Engineer: The target is the bacterial medium/long-chain acyl-CoA thioesterase YigI: MSLTDDFKWVMNAPFLKLLGLEAVGVESGKVVSRLTVREDHHQQNGYVHAGVVGTMADHTAGAASATVMAEGFMPLTIEFKVNLLRPAVGRALVCEAKVLKAGKAVTVAESEVFAEDDNGEHKLVAKATVTLAVVPRR

The starting binder is a nanobody: QVQLQESGGGLVQAGGSLRLSCAASGYTISTYNMGWYRQAPGKEREFVAAIYVDGDTSYADSVKGRFTISRDNAKNTVYLQMNSLKPEDTAVYYCAAVNIFNLLKKYWGQGTQVTVSS

Predicted starting complex, target first:
């Protein structure tokens, strides 16, 4: 699977650079992203902030959607719902996203966010469903 | 399915070195996080080292500075270079693999014995 210009553009967002979120695996309709947890990702009780988790889930789903869109189109999130299942604690977070339905106007994707401990073990911390519009890239 | 075969174990004197290899078959390891674990008699299996798809590594405190994990995706093999071995390193060493697209499924090798004599 070669990376499209649209996928690369989606992953080149300044907010992802701020968070340190990177793609580590790409297949048609599937993307895996990872971020190394930093002190400034935490909320007041020492867990990774739900906003970080939500951003991972949303953006990784968008990246997965971009892999199945026609050239010159981009995903624009309409809505997403995140269920936070466990406190996010670990050295890193990893998000697995997959496209569930690639429609002409709308794509639906699913994201799972995992916490990675110091031994590389993973526990599911969040699951999201993401609805994205398929729009022309300007 | 991923199948893992460890090799390179054996008997070595304290202070010596060994290199363990783990050859994978069934799929390429380029999308896998790879790791080494060990189990000494009467103890639980413990983490030794991991190498991730992005090249990052993790080590147990007891082996930092002495052991080095590496991977050769072209040969579909992961290595554990063990230097400055101690009798406490005596264990069966297991290779483990986790696909980044299915993080909750771990594959295990059958293990290779490492014995460090004083």

How does it sit?

Analyst: Against a patch of target strands and the loop at Asp118 and Asn119. Its CDR3 covers the target's Val24, Val32, Val94 and Phe114, while CDR2 forms salt bridges with target Arg34 and Arg91. Numbering is sequential along each chain, not by an antibody scheme. All structures and binding effects here are computed rather than measured.

Engineer: Binder Ser58 grazes target Arg91 and Asp118, and binder Asn102 has a backbone hydrogen bond to target Glu96. Is binding better with Ser58 to Pro and Asn102 to Tyr?

Analyst: No, it is predicted to be far worse, with no reliable placement on the target. Proline may strain the backbone or tyrosine may crowd the interface, but their effects can't be separated.

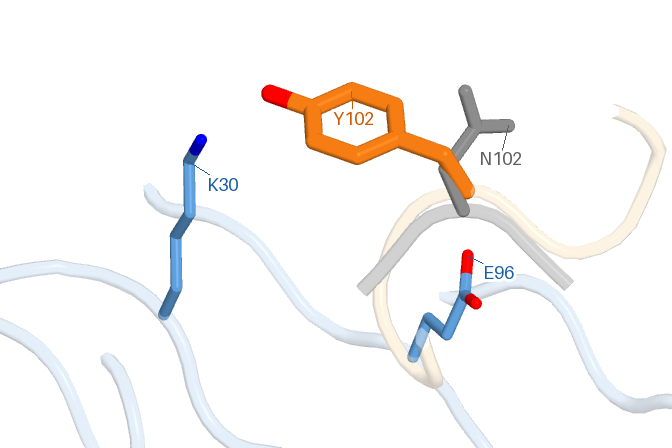
Asn102 to Tyr overlaid on the parent's pose, with the old side chain gray, the new one orange, and target Lys30 and Glu96 blue. In every panel, a dashed line is a polar contact in that particular model; the text goes by what most predictions agree on, which may be fewer bonds.

Engineer: In CDR3, Ile100 touches target Val24. Binder Leu103 meets target Val94, Phe114 and His122 and, like Asn102, bonds to target Glu96 through its backbone. Should I worry about Ile100 to Asp, Asn102 to Lys and Leu103 to Ile?

Analyst: Yes, binding is predicted to worsen sharply, and no dependable pose emerges. A charge beside a target valine could be costly, though any of the three mutations might contribute.

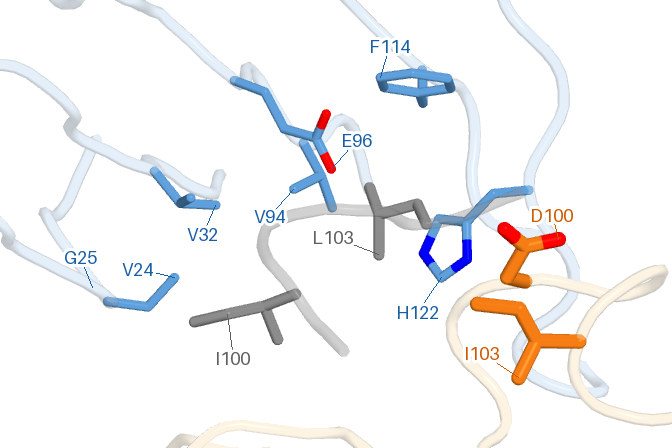
Leu103 to Ile and Ile100 to Asp overlaid on the parent's pose, near target Val24, Val94 and Phe114.

Engineer: Binder Phe101 lies against target Gly25, Val26, Glu27, Lys30 and Val32, next to Ile100's contact. Where does Ile100 to Asn with Phe101 to Glu land relative to the parent sequence?

Analyst: Far below it in predicted binding, with an uncertain pose. Making both hydrophobic side chains polar probably sacrifices burial of the target's valines.

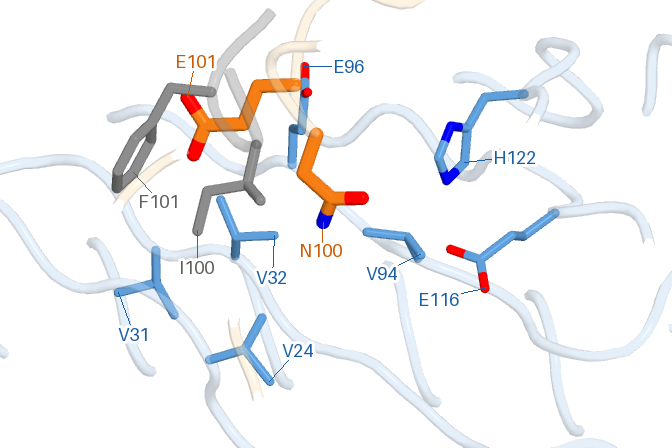
Phe101 to Glu and Ile100 to Asn overlaid on the parent's pose, with target Val24, Val32 and Glu96.

Engineer: Tell me whether Phe101 to Tyr alone, on that same patch, affects binding.

Analyst: It seems to: predicted binding weakens greatly, and the binder has no clear position. Only a hydroxyl is added, suggesting that the site has little room or no partner for it.

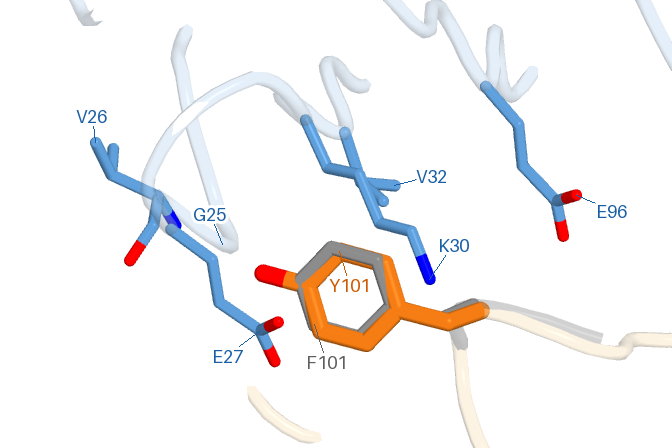
Phe101 to Tyr beside target Gly25, Glu27, Lys30 and Val32.

Engineer: Binder Asp54 and Asp56 pair with target Arg34 and Arg91, respectively. Does combining Asp54 to Ala, Asp56 to Asn and Phe101 to Trp improve binding, or is it a liability?

Analyst: It's a large predicted liability, without a trustworthy pose. The bigger ring may not fit, but two salt-bridging charges disappear as well, so the cause stays open.

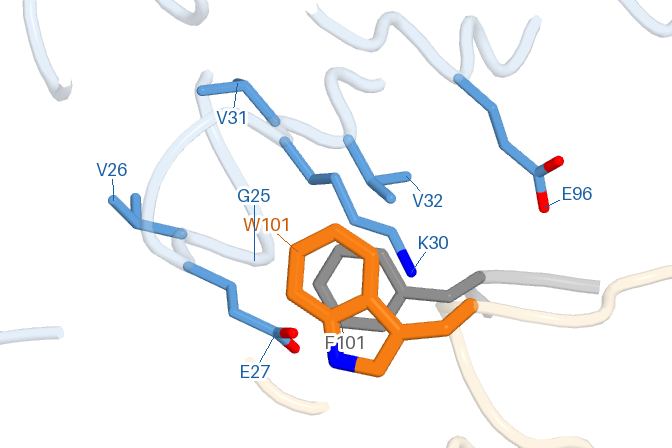
Phe101 to Trp beside target Val26, Glu27, Lys30 and Val32.

Engineer: Binder Tyr52 contacts target Arg91, Glu116 and Gly120, while binder Asn33 brushes target Glu116 and His122. Is binding better with Asn33 to Met, Tyr52 to Asp and Asp56 to His?

Analyst: No, the prediction is much worse, and the placement is unresolved. Replacing a ring with an acid near target Glu116 may contribute. The starting design remains the parent sequence.

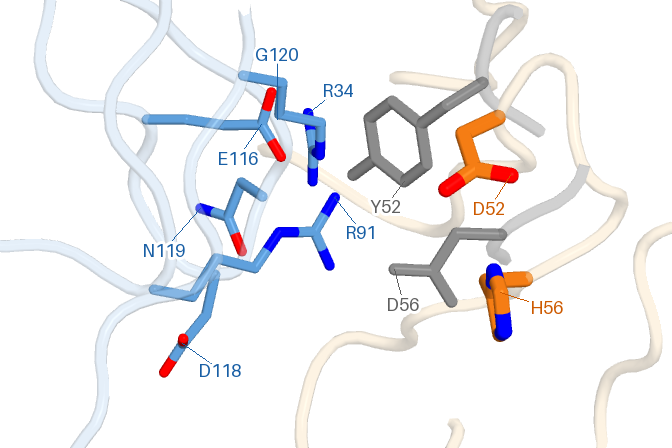
Tyr52 to Asp and Asp56 to His near target Arg91, Glu116 and Gly120.

Engineer: Asp54 to Trp gives up the salt bridge with target Arg34. I'm worried it might wreck binding. Should I be?

Analyst: No, it is predicted to enhance it. The tryptophan rests against target Val24 and Arg34, and that burial probably outweighs the lost charge pair. Binder Ser58 gains a hydrogen bond to target Arg91 as binder Asp56 loses its bridge, and binder Tyr52 bonds to the target's Asn119 backbone. This becomes the parent sequence.

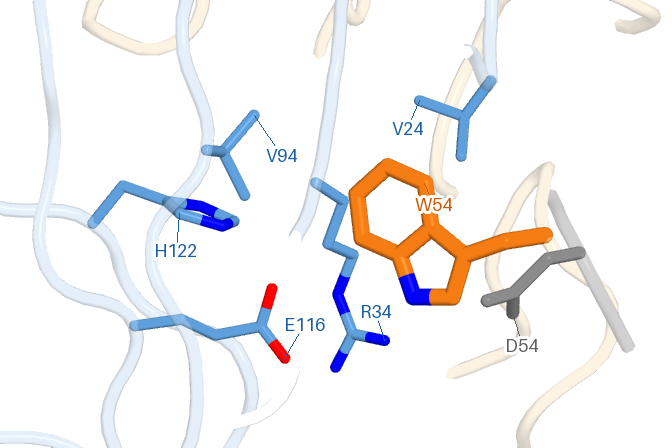
Asp54 to Trp with target Val24, Arg34 and Val94.

Engineer: Binder Leu104 touches target Phe114, and binder Lys106 pairs with target Glu121. Where does Leu104 to Pro with Lys106 to Arg land?

Analyst: Below the parent sequence in predicted binding. Both contacts survive, while binder Ile100 loses contact with target Val32. The loop may shift, but the contacts don't reveal which mutation is responsible.

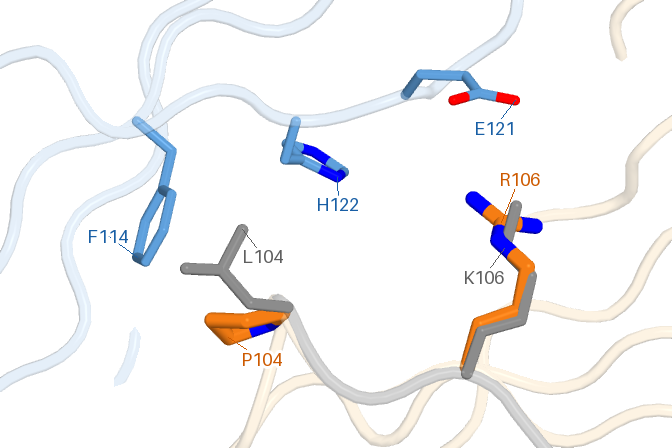
Leu104 to Pro and Lys106 to Arg with target Phe114, Glu121 and His122.

Engineer: Binder Tyr52 bonds to the backbones of target Asn119 and Gly120, and binder Asp56 only skims target Arg34. Tell me whether Tyr52 to Asn with Asp56 to Pro affects binding.

Analyst: It seems to: predicted binding improves. Asn52 keeps the Gly120 bond, and Pro56 makes no lasting contact. Binder Trp54 gains a hydrogen bond to target Glu116, and framework Tyr37 settles against target Glu121, so the benefit may be indirect. Both mutations carry forward.

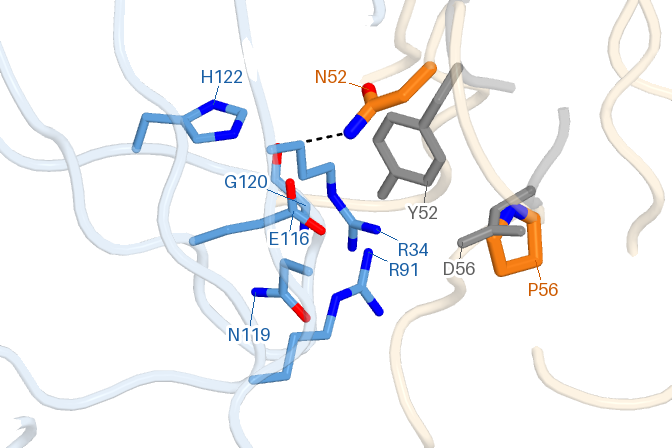
Tyr52 to Asn and Asp56 to Pro near target Arg34, Glu116 and Gly120.

Engineer: Binder Ser58 now bonds to target Arg91 and Asp118 and touches Asn119, while binder Lys106 scarcely reaches target Glu121. Is Ser58 to Arg with Lys106 to Arg an improvement or a liability?

Analyst: A large liability, as modelled. Arg106 forms a salt bridge with target Glu121, but Arg58 lies near the like charge of target Arg91. Binder Tyr37, Phe47 and Asn52 each lose a contact, perhaps through repulsion or crowding.

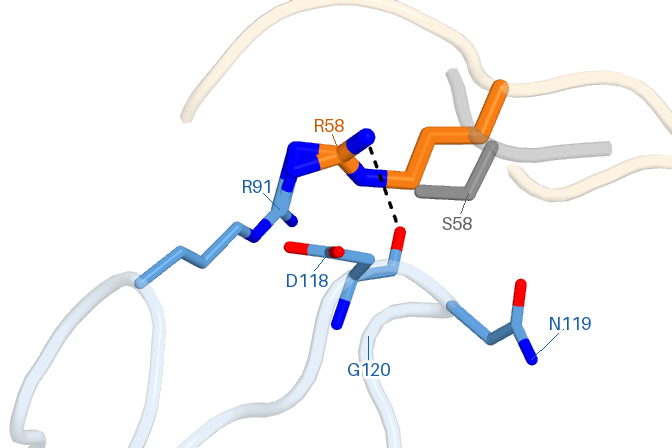
Ser58 to Arg beside target Arg91, Asp118 and Asn119.

Engineer: Is binding better with just Ser58 to Arg, replacing that same hydrogen-bonded serine?

Analyst: No, it is predicted to be worse. Arg58 bonds to the target's Asn119 backbone but again approaches target Arg91, and the same three binder contacts go. In these surroundings, the long, positive side chain seems to unsettle its neighbors.

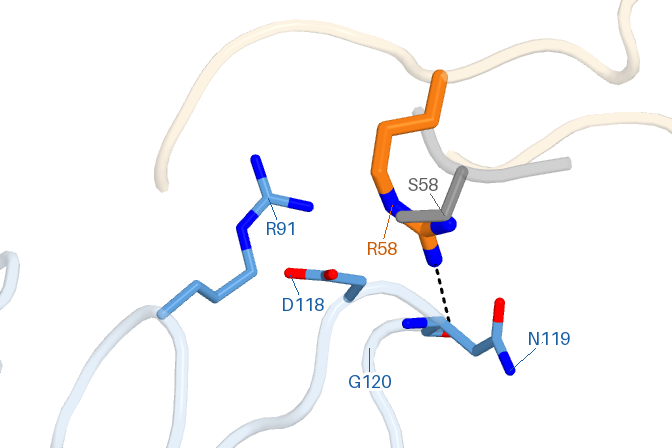
Ser58 to Arg with target Arg91, Asn119 and Gly120.

Engineer: Binder Asn52 holds the target's Gly120 backbone, and binder Trp54 contacts target Val24, Arg34, Val94, Glu116 and His122. Should I worry about Asn52 to Tyr, Trp54 to Asn and Ser58 to Arg together?

Analyst: No, binding is expected to improve. Tyr52 lies against target Arg34 and bonds to target Glu116, while Asn54 makes only glancing contact. Arg58, still near target Arg91, rests against it and bonds to the target's Asp118 backbone. Binder Val53 and Leu104 gain target Val24 and His122, respectively, binder Tyr37 moves from target Glu121 to Asn119, and binder Phe101 loses target Val26. The interface appears to rearrange enough to accommodate Arg58. All three mutations enter the parent sequence.

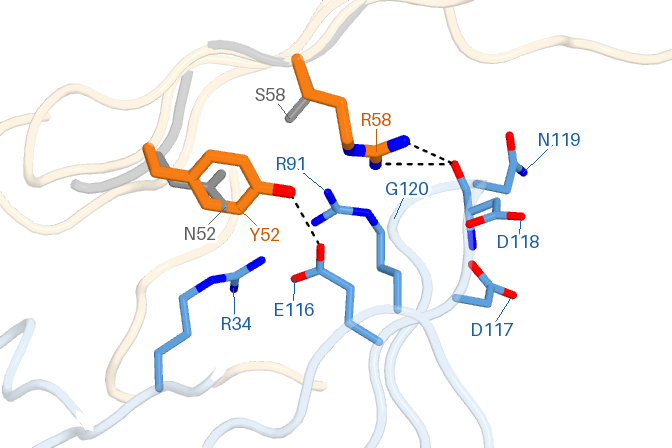
Ser58 to Arg and Asn52 to Tyr near target Arg34, Arg91 and Glu116, with the old binder overlaid on the new pose.

Engineer: Binder Asn54 brushes target Glu22 and Val24, and binder Asn102 still bonds to target Glu96. Where does Asn54 to Arg with Asn102 to Phe land?

Analyst: Far below the parent sequence in the predictions, with no credible pose. Asparagine at 102 may support the loop's shape, although this pair doesn't isolate it.

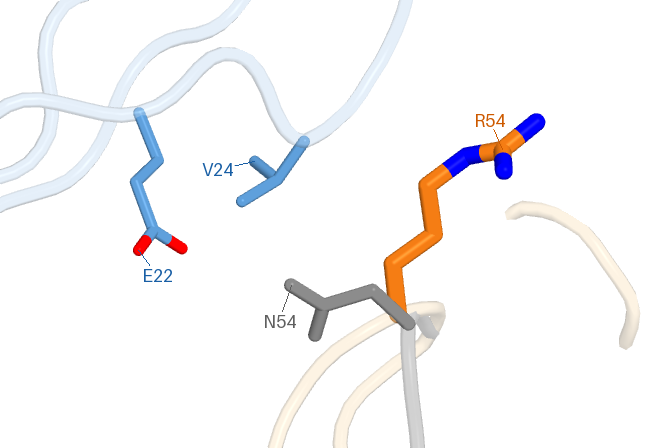
Asn54 to Arg overlaid on the parent's pose, near target Glu22 and Val24.

Engineer: Asn33 in CDR1 has no stable contact, and binder Leu104 touches target Phe114 and His122. Tell me whether Asn33 to Asp with Leu104 to Pro affects binding.

Analyst: It seems to: modelled binding improves. Asp33 forms a salt bridge with target Arg34, and Pro104 keeps leucine's contacts. Binder Arg58 gains a bridge to target Glu116, binder Tyr37 nestles against target Asn119, and binder Phe101 regains target Val26. Better charge pairing is a plausible reason, though neither mutation is tested alone. Both are kept.

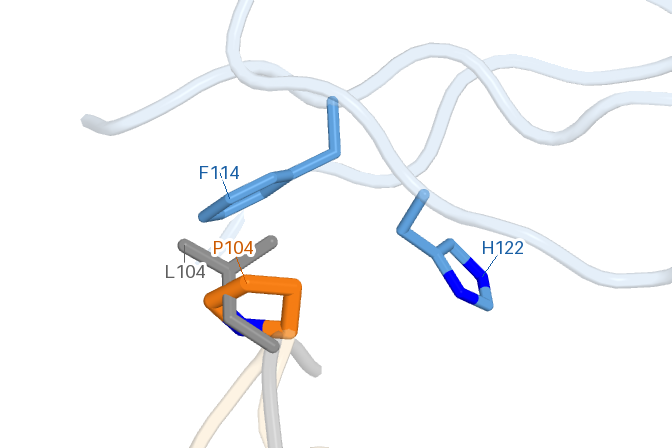
Leu104 to Pro beside target Phe114 and His122.

Engineer: Binder Thr31 grazes target Glu27, part of the patch under binder Phe101. Does Thr31 to Asn with Phe101 to Met improve binding, or is it a liability?

Analyst: It's a predicted liability. Met101 covers the same residues and adds a backbone bond to target Lys30, while Asn31 has no steady partner. Binder Pro104 loses target His122, and binder Lys106 loses a bond to target Gly120. A flexible chain may brace CDR3 less well than a ring.

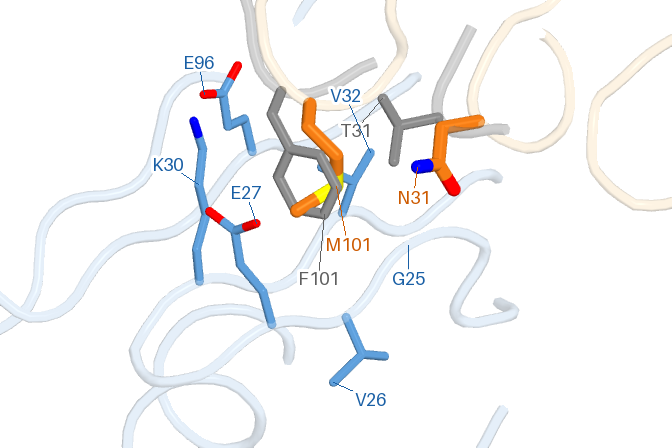
Phe101 to Met and Thr31 to Asn near target Glu27, Lys30 and Val32.

Engineer: Binder Phe101 and Leu103 still cover the patches around target Val32 and Phe114. Is binding better with Phe101 to Lys and Leu103 to Tyr?

Analyst: No, it is computed to be far worse, with no settled placement. Burying a charge and enlarging the leucine could each disrupt the fit.

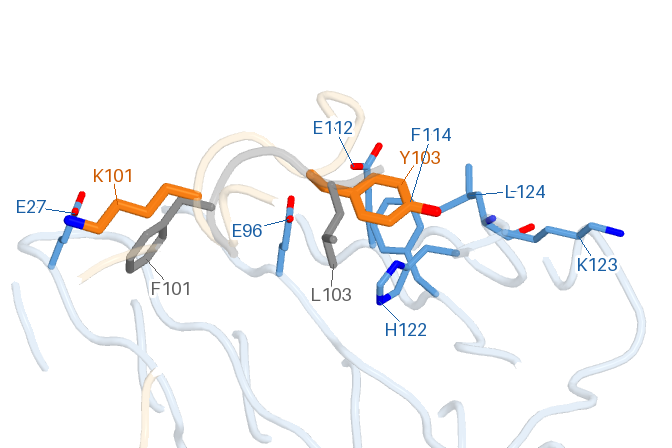
Leu103 to Tyr and Phe101 to Lys overlaid on the parent's pose, with target Glu27, Glu96 and Phe114.

Engineer: Take those two positions plus binder Val53, which touches target Val24. Should Val53 to Ala, Phe101 to His and Leu103 to Pro worry me?

Analyst: Yes, predicted binding falls steeply, and the pose is unreliable. All three reduce hydrophobic surface, and proline lacks the backbone NH that probably bonds to target Glu96.

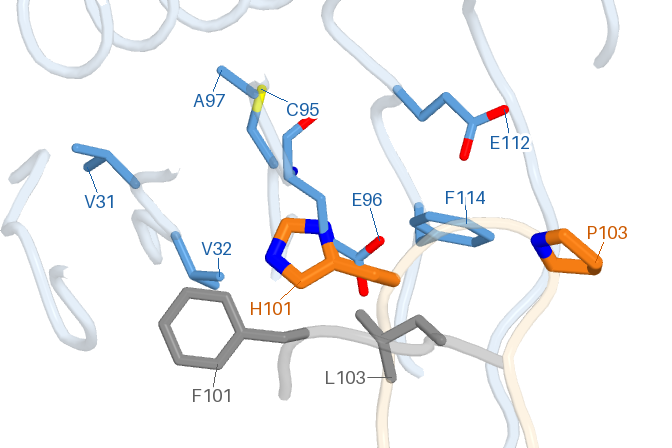
Phe101 to His and Leu103 to Pro overlaid on the parent's pose, with target Val32, Glu96 and Phe114.

Engineer: Where does Phe101 to His with Asn102 to Leu land, changing the residues that meet target Val32 and Glu96?

Analyst: Far below the parent sequence in predicted binding. There is no dependable pose to explain it, but histidine may be too polar, or leucine may alter the loop.

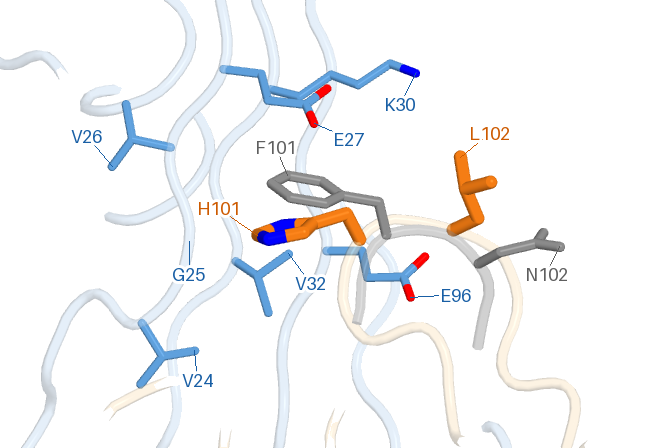
Phe101 to His and Asn102 to Leu overlaid on the parent's pose, with target Glu27, Val32 and Glu96.

Engineer: Which design is best overall?

Analyst: The one that differs from the start by Asn33 to Asp, Asp54 to Asn, Asp56 to Pro, Ser58 to Arg and Leu104 to Pro. It is predicted to bind far better, with a confidently modelled interface: QVQLQESGGGLVQAGGSLRLSCAASGYTISTYDMGWYRQAPGKEREFVAAIYVNGPTRYADSVKGRFTISRDNAKNTVYLQMNSLKPEDTAVYYCAAVNIFNLPKKYWGQGTQVTVSS

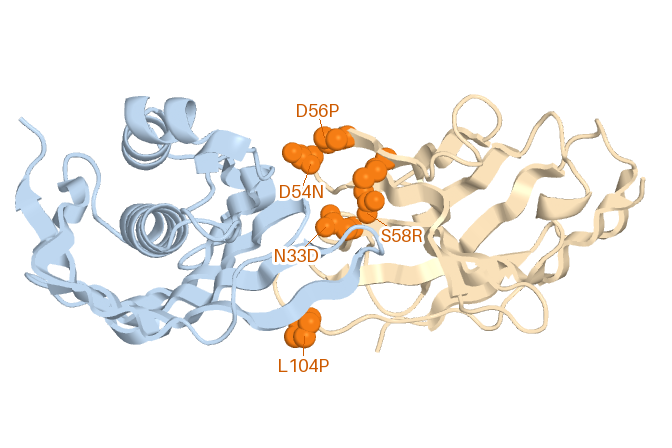
The final complex, with the target pale blue, the binder pale orange and side chains that differ from the start as orange spheres.

Engineer: What does this target want from a binder?

Analyst: The predictions favor a hydrophobic CDR3, with Ile100 on target Val24 and Val32, Phe101 along target Gly25 to Glu27, and Leu103 and Pro104 on target Phe114 and His122. Binder Asn102 and Leu103 add backbone bonds to target Glu96.

Around that core, they favor matched charges: binder Asp33, Arg58 and Lys106 opposite target Arg34, Glu116 and Glu121, respectively. Binder Tyr52 supplies a ring and hydrogen bonds to target Arg91 and Glu116, binder Val53 and Asn54 cover target Val24, and framework Tyr37 and Phe47 hold target Asn119.

They disfavor replacing binder Phe101, even with tyrosine. Every design changing binder positions 100, 102, 103 or 106 also fares worse, though always alongside other mutations. CDR2 is more adaptable, but context matters: Arg58 is unfavorable when introduced alone, and is favored only as part of a joint change with positions 52 and 54.